# Nanobody variants against a bacterial ArsC family reductase

The target was a bacterial ArsC family reductase: MAITLYGIKNCDTIKKARKWLDEAGIDYRFHDHRADGLNPDDLDSWLAKLGWEALLNSRGTTFRALPDEAKQGLDTAKARALLLENPAMIKRPLLDRDGELTLGFKADHYQSLFSR

The starting nanobody, numbered sequentially along its chain, was: QVQLVETGGGLVQPGGSLRLSCTASGFTIFDSEMNWVRQAPGKGLEWLSGIEPGSDTTYYADSVKGRFTISRDNAKNTLYLQMNSLQPDDTAVYFCAKDADVFEYGTSDHGFDIWGQGTQVTVSS

The two are predicted to dock like this:
Amino acid sequence: MAITLYGIKNCDTIKKARKWLDEAGIDYRFHDHRADGLNPDDLDSWLAKLGWEALLNSRGTTFRALPDEAKQGLDTAKARALLLENPAMIKRPLLDRDGELTLGFKADHYQSLFSR
Amino acid sequence: QVQLVETGGGLVQPGGSLRLSCTASGFTIFDSEMNWVRQAPGKGLEWLSGIEPGSDTTYYADSVKGRFTISRDNAKNTLYLQMNSLQPDDTAVYFCAKDADVFEYGTSDHGFDIWGQGTQVTVSS
């Protein structure tokens, strides 16, 4: 089983998720969008599986700072362009377990995922 | 035991300056999306400025751009807002706030999950 955790290294929730995975003895790779870049093919797969509304963080600082026109009429294509330019707007963490995607972290939820 | 405590508010004349501080306990501000927000009397919340986790990237609302500066001191776990050229319509309670990081599939983004008590800023001649 290939397990990848995506996010931004210096983020509290990412640190909590990584601590949980480490303590659970899970073998995983961490992908930092800032340091390792954002693969457009991965983004396209995530958009197809989750939809742009689930993937784009429209409540964070980066989105709030966008020009009003950039926020109007959002669809998959506009969201894709925004996320490629601003990976900080991708909801984090994103857990990929052999193509099974999970957004967000809660310890009880991860416990359920890795116990089945 | 997570907490944010704002200080530095007060009465200032138009054109004056104030520096607000916000000290965090129970979490690390460098690892968090931190923001300043204000609420004027009888008005809703207005987002003013934010700073990305793990970087020096900062953002400002148009209403304060050029006058306000967000910064942080990671050794003191403290967020700052330097406010210059204050005007009467800057009168408000000022809050620091942390964005929520926990997301679940299919749910809306969460807003701010940790707030301070606020500090009053009054700009009056």
């Amino acid at each position: 089983m290939a397990i990848t955790l995506y996010g931004i290294k210096n983020c509290d929730t990412i640190k909590k998720a990584r601590k949980w995975l480490d303590e659970a003895g899970i073998d995983y790779r961490f992908h930092d969008h800032r340091a390792d870049g954002l693969n457009p093919d991965d983004l396209d797969s995530w958009l197809a599986k989750l939809g742009w509304e689930a993937l784009l963080n429209s409540r964070g600082t980066t989105f709030r700072a966008l020009p009003d026109e950039a926020k109007q009429g959002l669809d998959t294509a506009k969201a894709r362009a925004l996320l490629l330019e601003n990976p900080a707007m991708i909801k984090r963490p994103l857990l990929d377990r052999d193509g099974e995607l999970t957004l967000g972290f809660k310890a009880d939820h991860y416990q359920s995922l890795f116990s089945r | 035991q997570v907490q944010l405590v704002e200080t530095g508010g007060g009465l200032v004349q138009p054109g004056g300056s104030l520096r607000l501080s916000c000290t965090a306990s129970g979490f690390t501000i460098f690892d968090s999306e931190m923001n300043w927000v204000r609420q004027a009397p009888g008005k809703g919340l207005e987002w003013l400025s934010g700073i990305e986790p793990g970087s020096d990237t900062t953002y400002y609302a148009d209403s304060v751009k050029g006058r306000f500066t967000i910064s942080r001191d990671n050794a003191k776990n403290t967020l700052y807002l330097q406010m210059n050229s204050l005007q009467p319509d800057d009168t408000a309670v000022y809050f620091c706030a942390k964005d929520a990081d926990v997301f679940e599939y299919g749910t809306s983004d969460h807003g701010f999950d940790i707030w301070g008590q606020g500090t009053q800023v009054t700009v009056s001649s």

All structures and binding effects described here were computed, and none was measured.

## CDR3 and CDR2 at the edge of the interface

The first trial, G106T, replaced a CDR3 glycine that had no lasting contact with the target. The modelled interface improved, and this variant became the baseline. Thr106 made no lasting contact either, but binder Asp99 gained a hydrogen bond to the backbone of target Thr61. Threonine is less flexible than glycine, so it may have helped indirectly by steadying the loop.

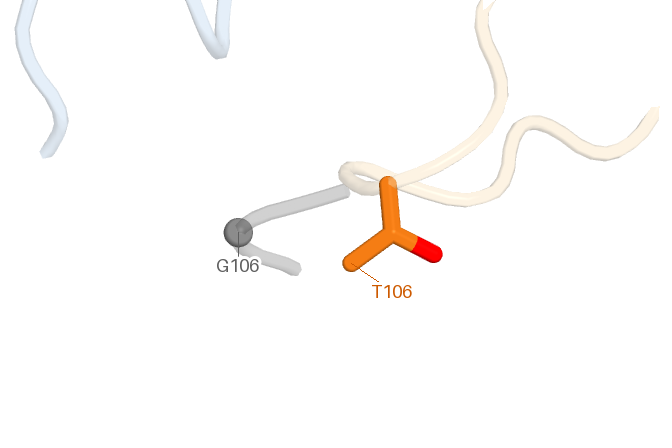
G106T, with the old binder overlaid on the new pose, the old residue gray and the new orange; target residues, blue in close-ups, are too distant to appear here. Only one of the repeated predictions is pictured each time, with dashes for its possible hydrogen bonds; the text counts only contacts that most of the models share.

In CDR2, S55Y replaced a serine that only grazed target Arg34. The variant was expected to be a weaker binder and was dropped. Tyr55 found no consistent partner, so its ring apparently added bulk for no return.

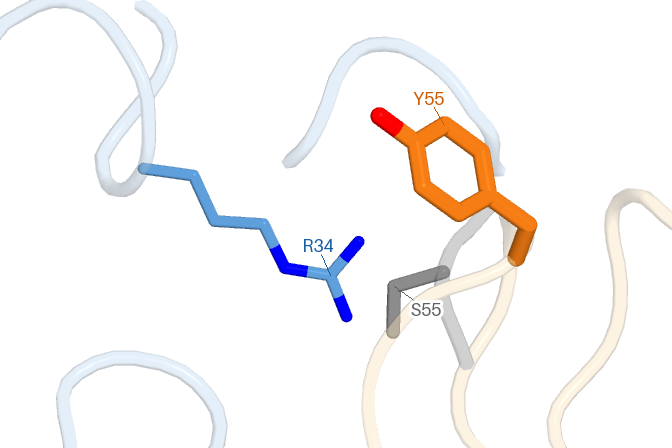
S55Y beside target Arg34.

## Around target Thr61 and the nearby arginines

CDR1 Asn35 hydrogen-bonded to target Thr61 and Arg64 before the replacement N35V. This was predicted to destabilize the complex. Val35 scarcely reached Thr61, and binder Asp99 lost its salt bridge to Arg64. Binder Glu33 and Trp47 picked up contacts with Thr61, but these seemingly could not make up for the lost polar network.

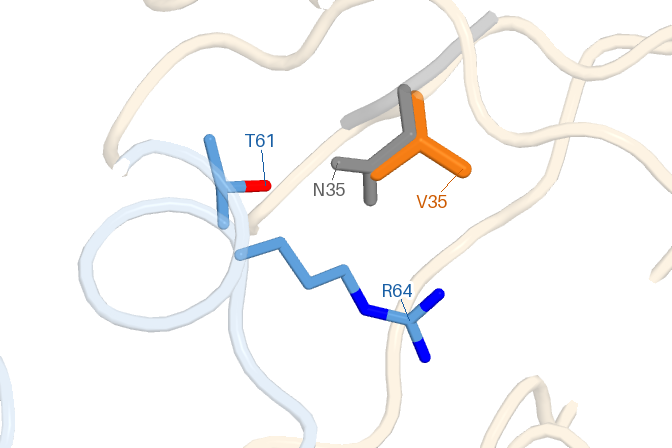
N35V with target Thr61 and Arg64.

Y59I replaced a CDR2 tyrosine lying against target Thr61, Thr62 and Ala65. The modelled interface deteriorated sharply. Ile59 still met Thr61 and Ala65 but not Thr62, suggesting that the broad ring covered this helix better than a shorter, branched side chain could.

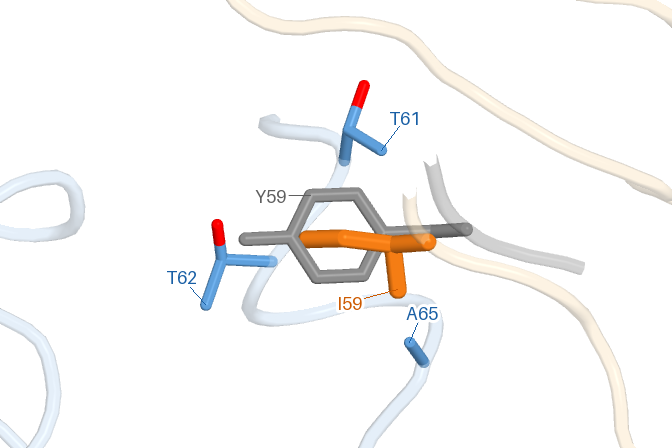
Y59I with target Thr61, Thr62 and Ala65.

E33K reversed the charge of a CDR1 residue that formed a salt bridge with target Arg92. By the model, the variant was far less likely to bind. No reliable binding pose emerged, so the new contacts were unknown, though repulsion between lysine and arginine was a plausible cause.

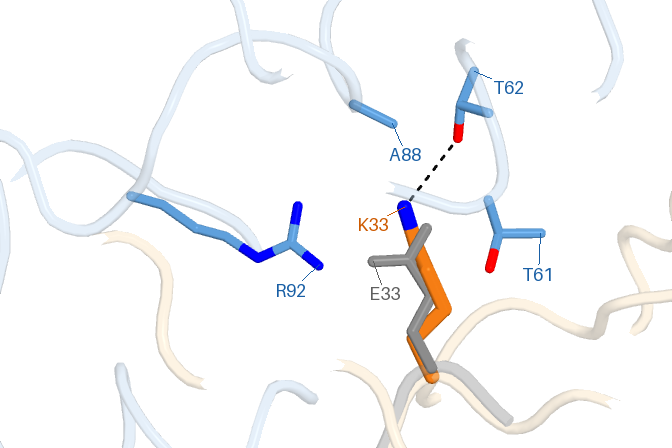
E33K with target Thr61, Thr62, Ala88 and Arg92.

In CDR3, T107S removed a methyl group from a residue that brushed target Arg59. The replacement was predicted to be neutral and was not kept. Ser107 had no persistent contact, so that light touch probably counted for little.

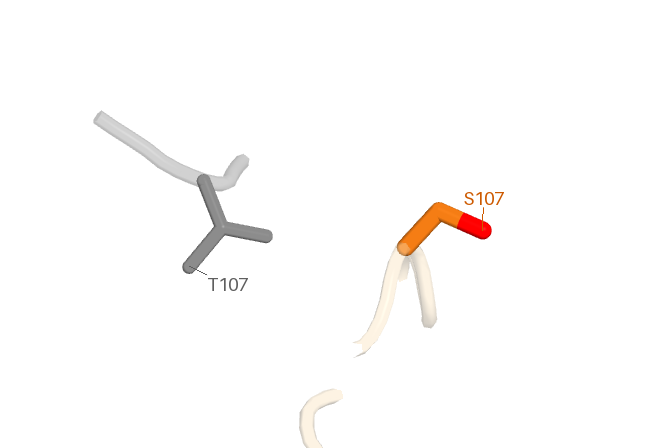
T107S, with the old binder overlaid on the new pose and no target residue near enough to draw.

E33D shortened the binder's acidic partner for target Arg92 by a methylene group. It was predicted to stabilize the complex and joined G106T in the baseline. Asp33 made the same salt bridge, so the contacts did not explain the gain. A shorter side chain may lose less freedom when it settles into place.

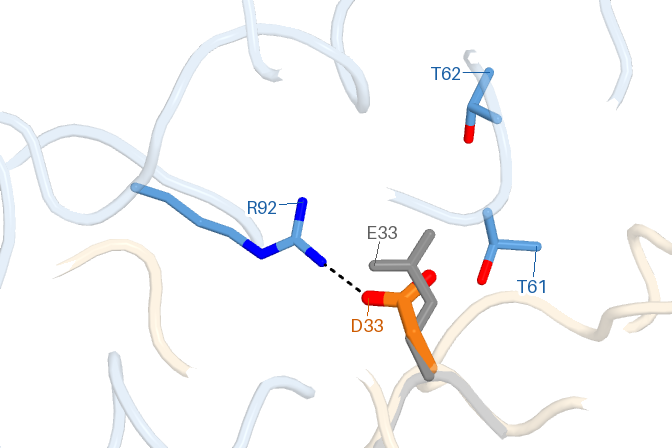
E33D with target Thr61, Thr62 and Arg92.

H110N changed a CDR3 histidine that lightly touched target Arg59 and Arg64. The modelled interface neither improved nor deteriorated appreciably, and His110 stayed. Asn110 made the same glancing contacts, while a new hydrogen bond from the backbone of binder Ser108 to Arg59 brought no evident benefit.

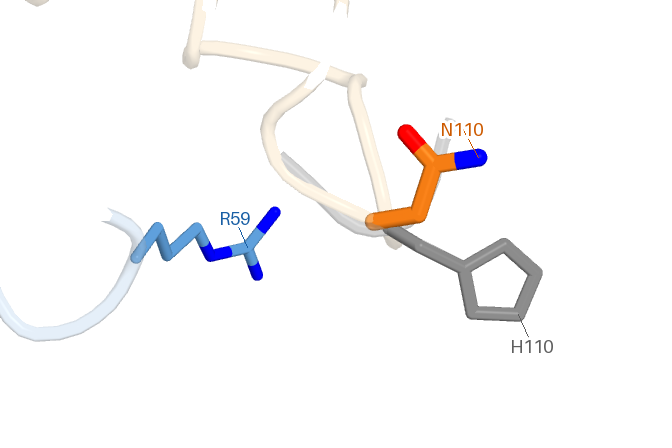
H110N beside target Arg59.

## CDR1 and CDR2 near target Asn10 and Arg34

Binder Asp31 rested against target Asn10, Cys11, Asp12 and Lys15, with a salt bridge to Lys15 and a backbone-to-backbone hydrogen bond to Asp12. The replacement D31Y left the nanobody about as likely to bind, by the model, and was not adopted. Tyr31 kept the backbone bond and most of the packing, but lost the salt bridge and the Cys11 contact, while binder Phe30 came off Asn10. Either the charge was dispensable here or the ring compensated for it.

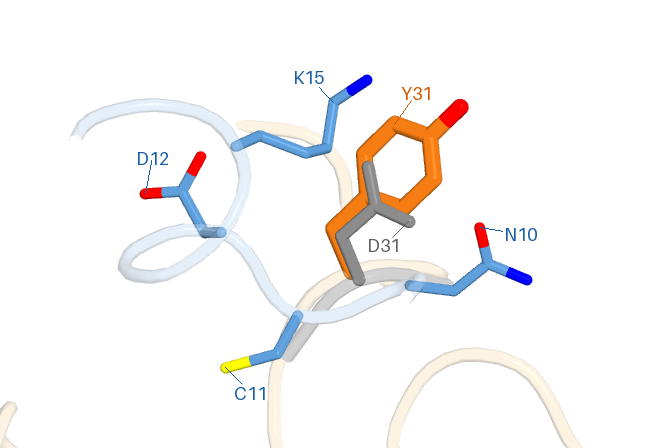
D31Y with target Asn10, Cys11, Asp12 and Lys15.

E52Y replaced a CDR2 glutamate that formed a salt bridge with target Arg34 and a hydrogen bond with target Thr62. A much weaker binder was expected. The complex could not be modelled with confidence, but a bulky, uncharged ring was presumably a poor substitute for a carboxylate serving both partners.

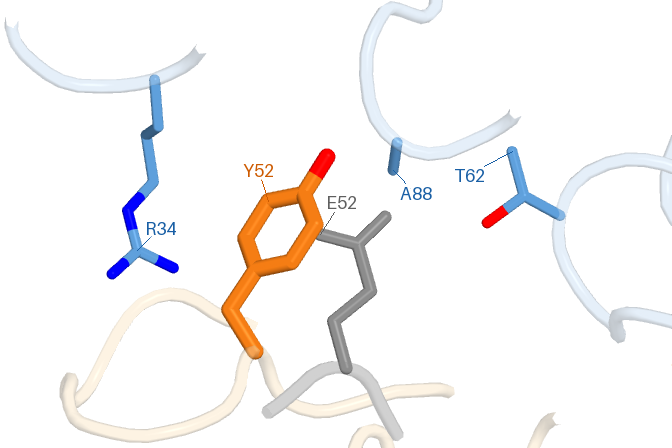
E52Y with target Arg34, Thr62 and Ala88.

Nearby, G54P put proline in place of a glycine that skimmed target Asn10 and Arg34. It was predicted to be strongly deleterious. Pro54 kept those faint contacts, but packing was lost between binder Phe30 and target Asn10, binder Asp31 and target Cys11, and binder Tyr59 and target Thr62. Such scattered losses suggested that proline's restricted backbone disturbed how CDR1 and CDR2 sat on the target.

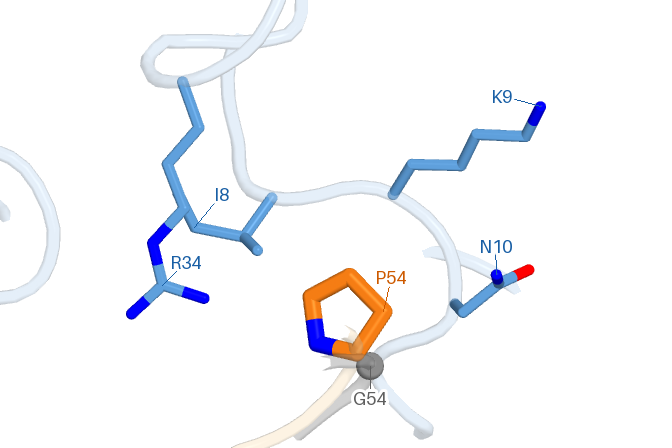
G54P with target Ile8, Lys9, Asn10 and Arg34.

## The phenylalanines of CDR3

F112A removed a binder ring that packed against target Arg64. This was predicted to destabilize the complex greatly. Ala112 made no sustained contact with the target. Aromatic rings pair well with arginine's long chain and flat, charged end, and a methyl group was probably too small to fill that role.

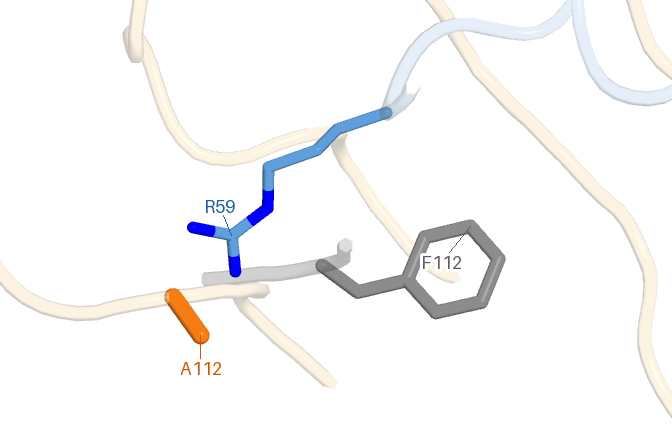
F112A near target Arg59, with the old binder overlaid on the new pose.

F103D exchanged a ring touching target Gly104, Lys106 and His109 for a small acid. The predicted effect was neutral, and the baseline retained Phe103. Asp103 touched only Gly104, which suggested that this ring contributed much less than that of binder Phe112.

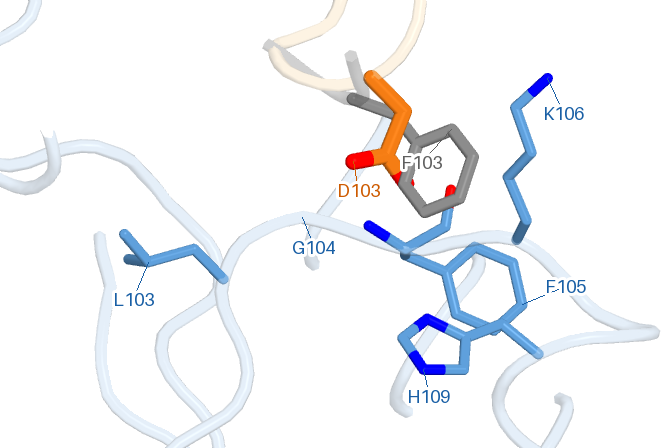
F103D with target Leu103, Gly104, Phe105, Lys106 and His109.

## The CDR2 turn and the end of CDR1

G54Q added a long polar side chain where the binder's glycine had only just reached target Asn10 and Arg34. The modelled interface deteriorated. Gln54 packed against Asn10 and binder Asp33 against target Thr61, but binder Phe30 lost its hold on Asn10. D31Y had tolerated that same loss, so the glutamine and proline results more likely reflected a need for glycine's small size or backbone freedom.

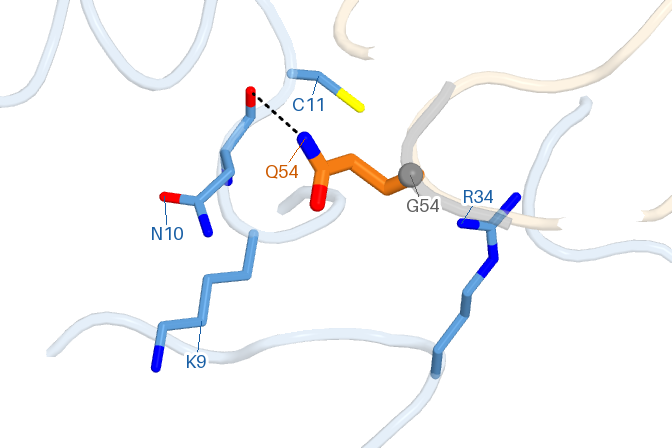
G54Q with target Lys9, Asn10, Cys11 and Arg34.

N35T replaced the binder amide bonded to target Thr61 and Arg64 with a shorter side chain bearing a hydroxyl. By the model, binding became less likely. Thr35 had no regular target contact, and binder Asp99 lost its hydrogen bonds to Thr61. Binder Asp33 engaged Thr61 but gave up its salt bridge to target Arg92. Polarity alone was apparently not enough at position 35.

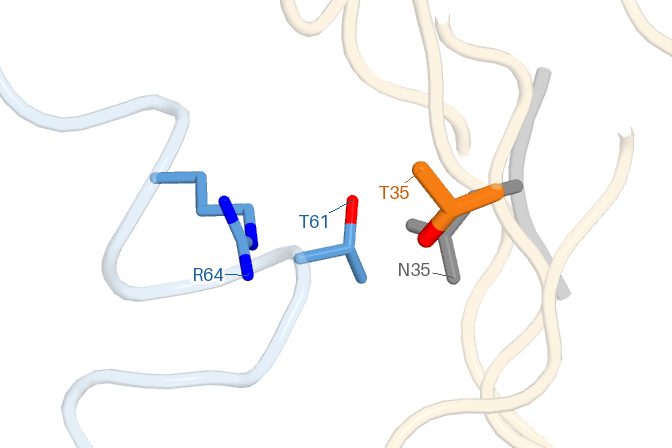
N35T with target Thr61 and Arg64.

N35W put a large indole in place of the same asparagine, between target Thr61 and Arg64. The variant was expected to be a far weaker binder. Trp35 packed against target Arg59, Gly60 and Arg64 and hydrogen-bonded to Thr61, yet binder Asp99 lost its bonds to both Thr61 and Arg64. Valine, threonine and tryptophan each cost Asp99 some of its interactions, suggesting that asparagine had the size and bonding geometry to support it.

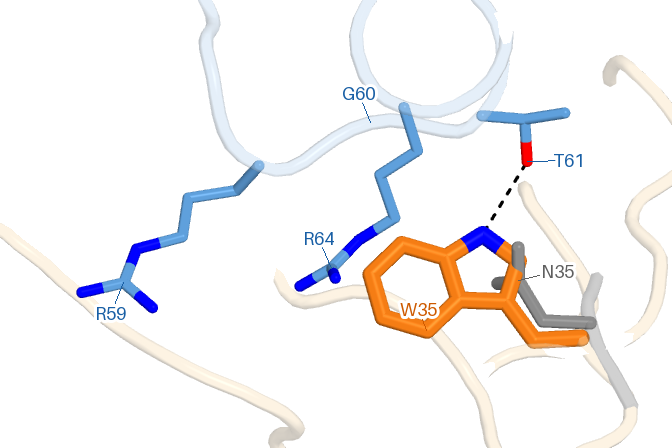
N35W with target Arg59, Gly60, Thr61 and Arg64.

## CDR3 beside target Lys91

V102P replaced a CDR3 valine resting on target Lys91. It was predicted to be beneficial and entered the baseline. Pro102 packed against target Asn57 as well as Lys91. Binder Asp99 gained packing with target Gly60, and binder Phe103 with target Lys91 and Leu103. Proline may have held this loop in a shape that suited the surface.

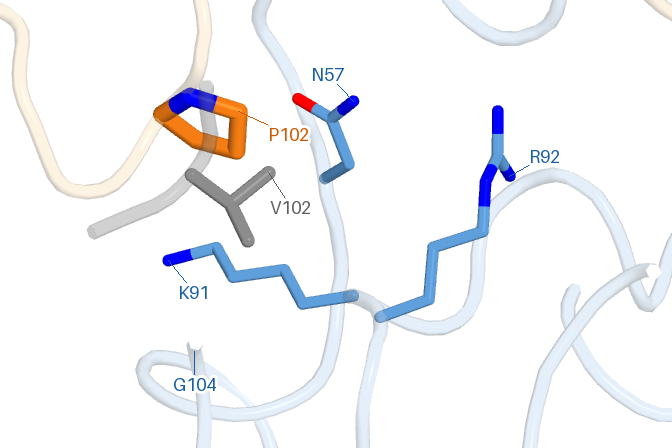
V102P with target Asn57, Lys91, Arg92 and Gly104.

## What this target wants from a binder

The best variant in the series combined E33D, V102P and G106T, and was expected to be a much stronger binder than the starting nanobody. Its sequence was: QVQLVETGGGLVQPGGSLRLSCTASGFTIFDSDMNWVRQAPGKGLEWLSGIEPGSDTTYYADSVKGRFTISRDNAKNTLYLQMNSLQPDDTAVYFCAKDADPFEYTTSDHGFDIWGQGTQVTVSS

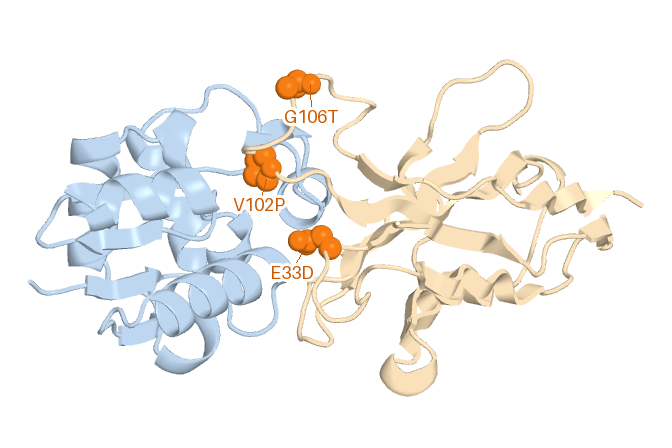
The whole final complex, with the target pale blue, the binder pale orange and the side chains that differ from the start as orange spheres.

The predictions favored acidic binder residues opposite the target's arginines: Glu52 at Arg34, Asp99 at Arg64, and aspartate over glutamate at position 33, facing Arg92. On the target helix spanning Thr61 to Ala65, they favored hydrogen bonds from binder Asn35 and aromatic packing from binder Tyr59 and Phe112. Binder Asp99 and Trp47 also contacted this helix, though neither was tested by replacement. In CDR3, Pro102 and Thr106 were preferred, possibly because they limited the loop's flexibility.

Binder positions 31, 103, 107 and 110 each tolerated the replacement tried there. The changes to avoid, by the model, were a positive charge at 33, an aromatic ring in place of the acid at 52, loss of the rings at 59 or 112, added bulk at 54 or 55, and replacement of Asn35, even by a residue that touched more of the target.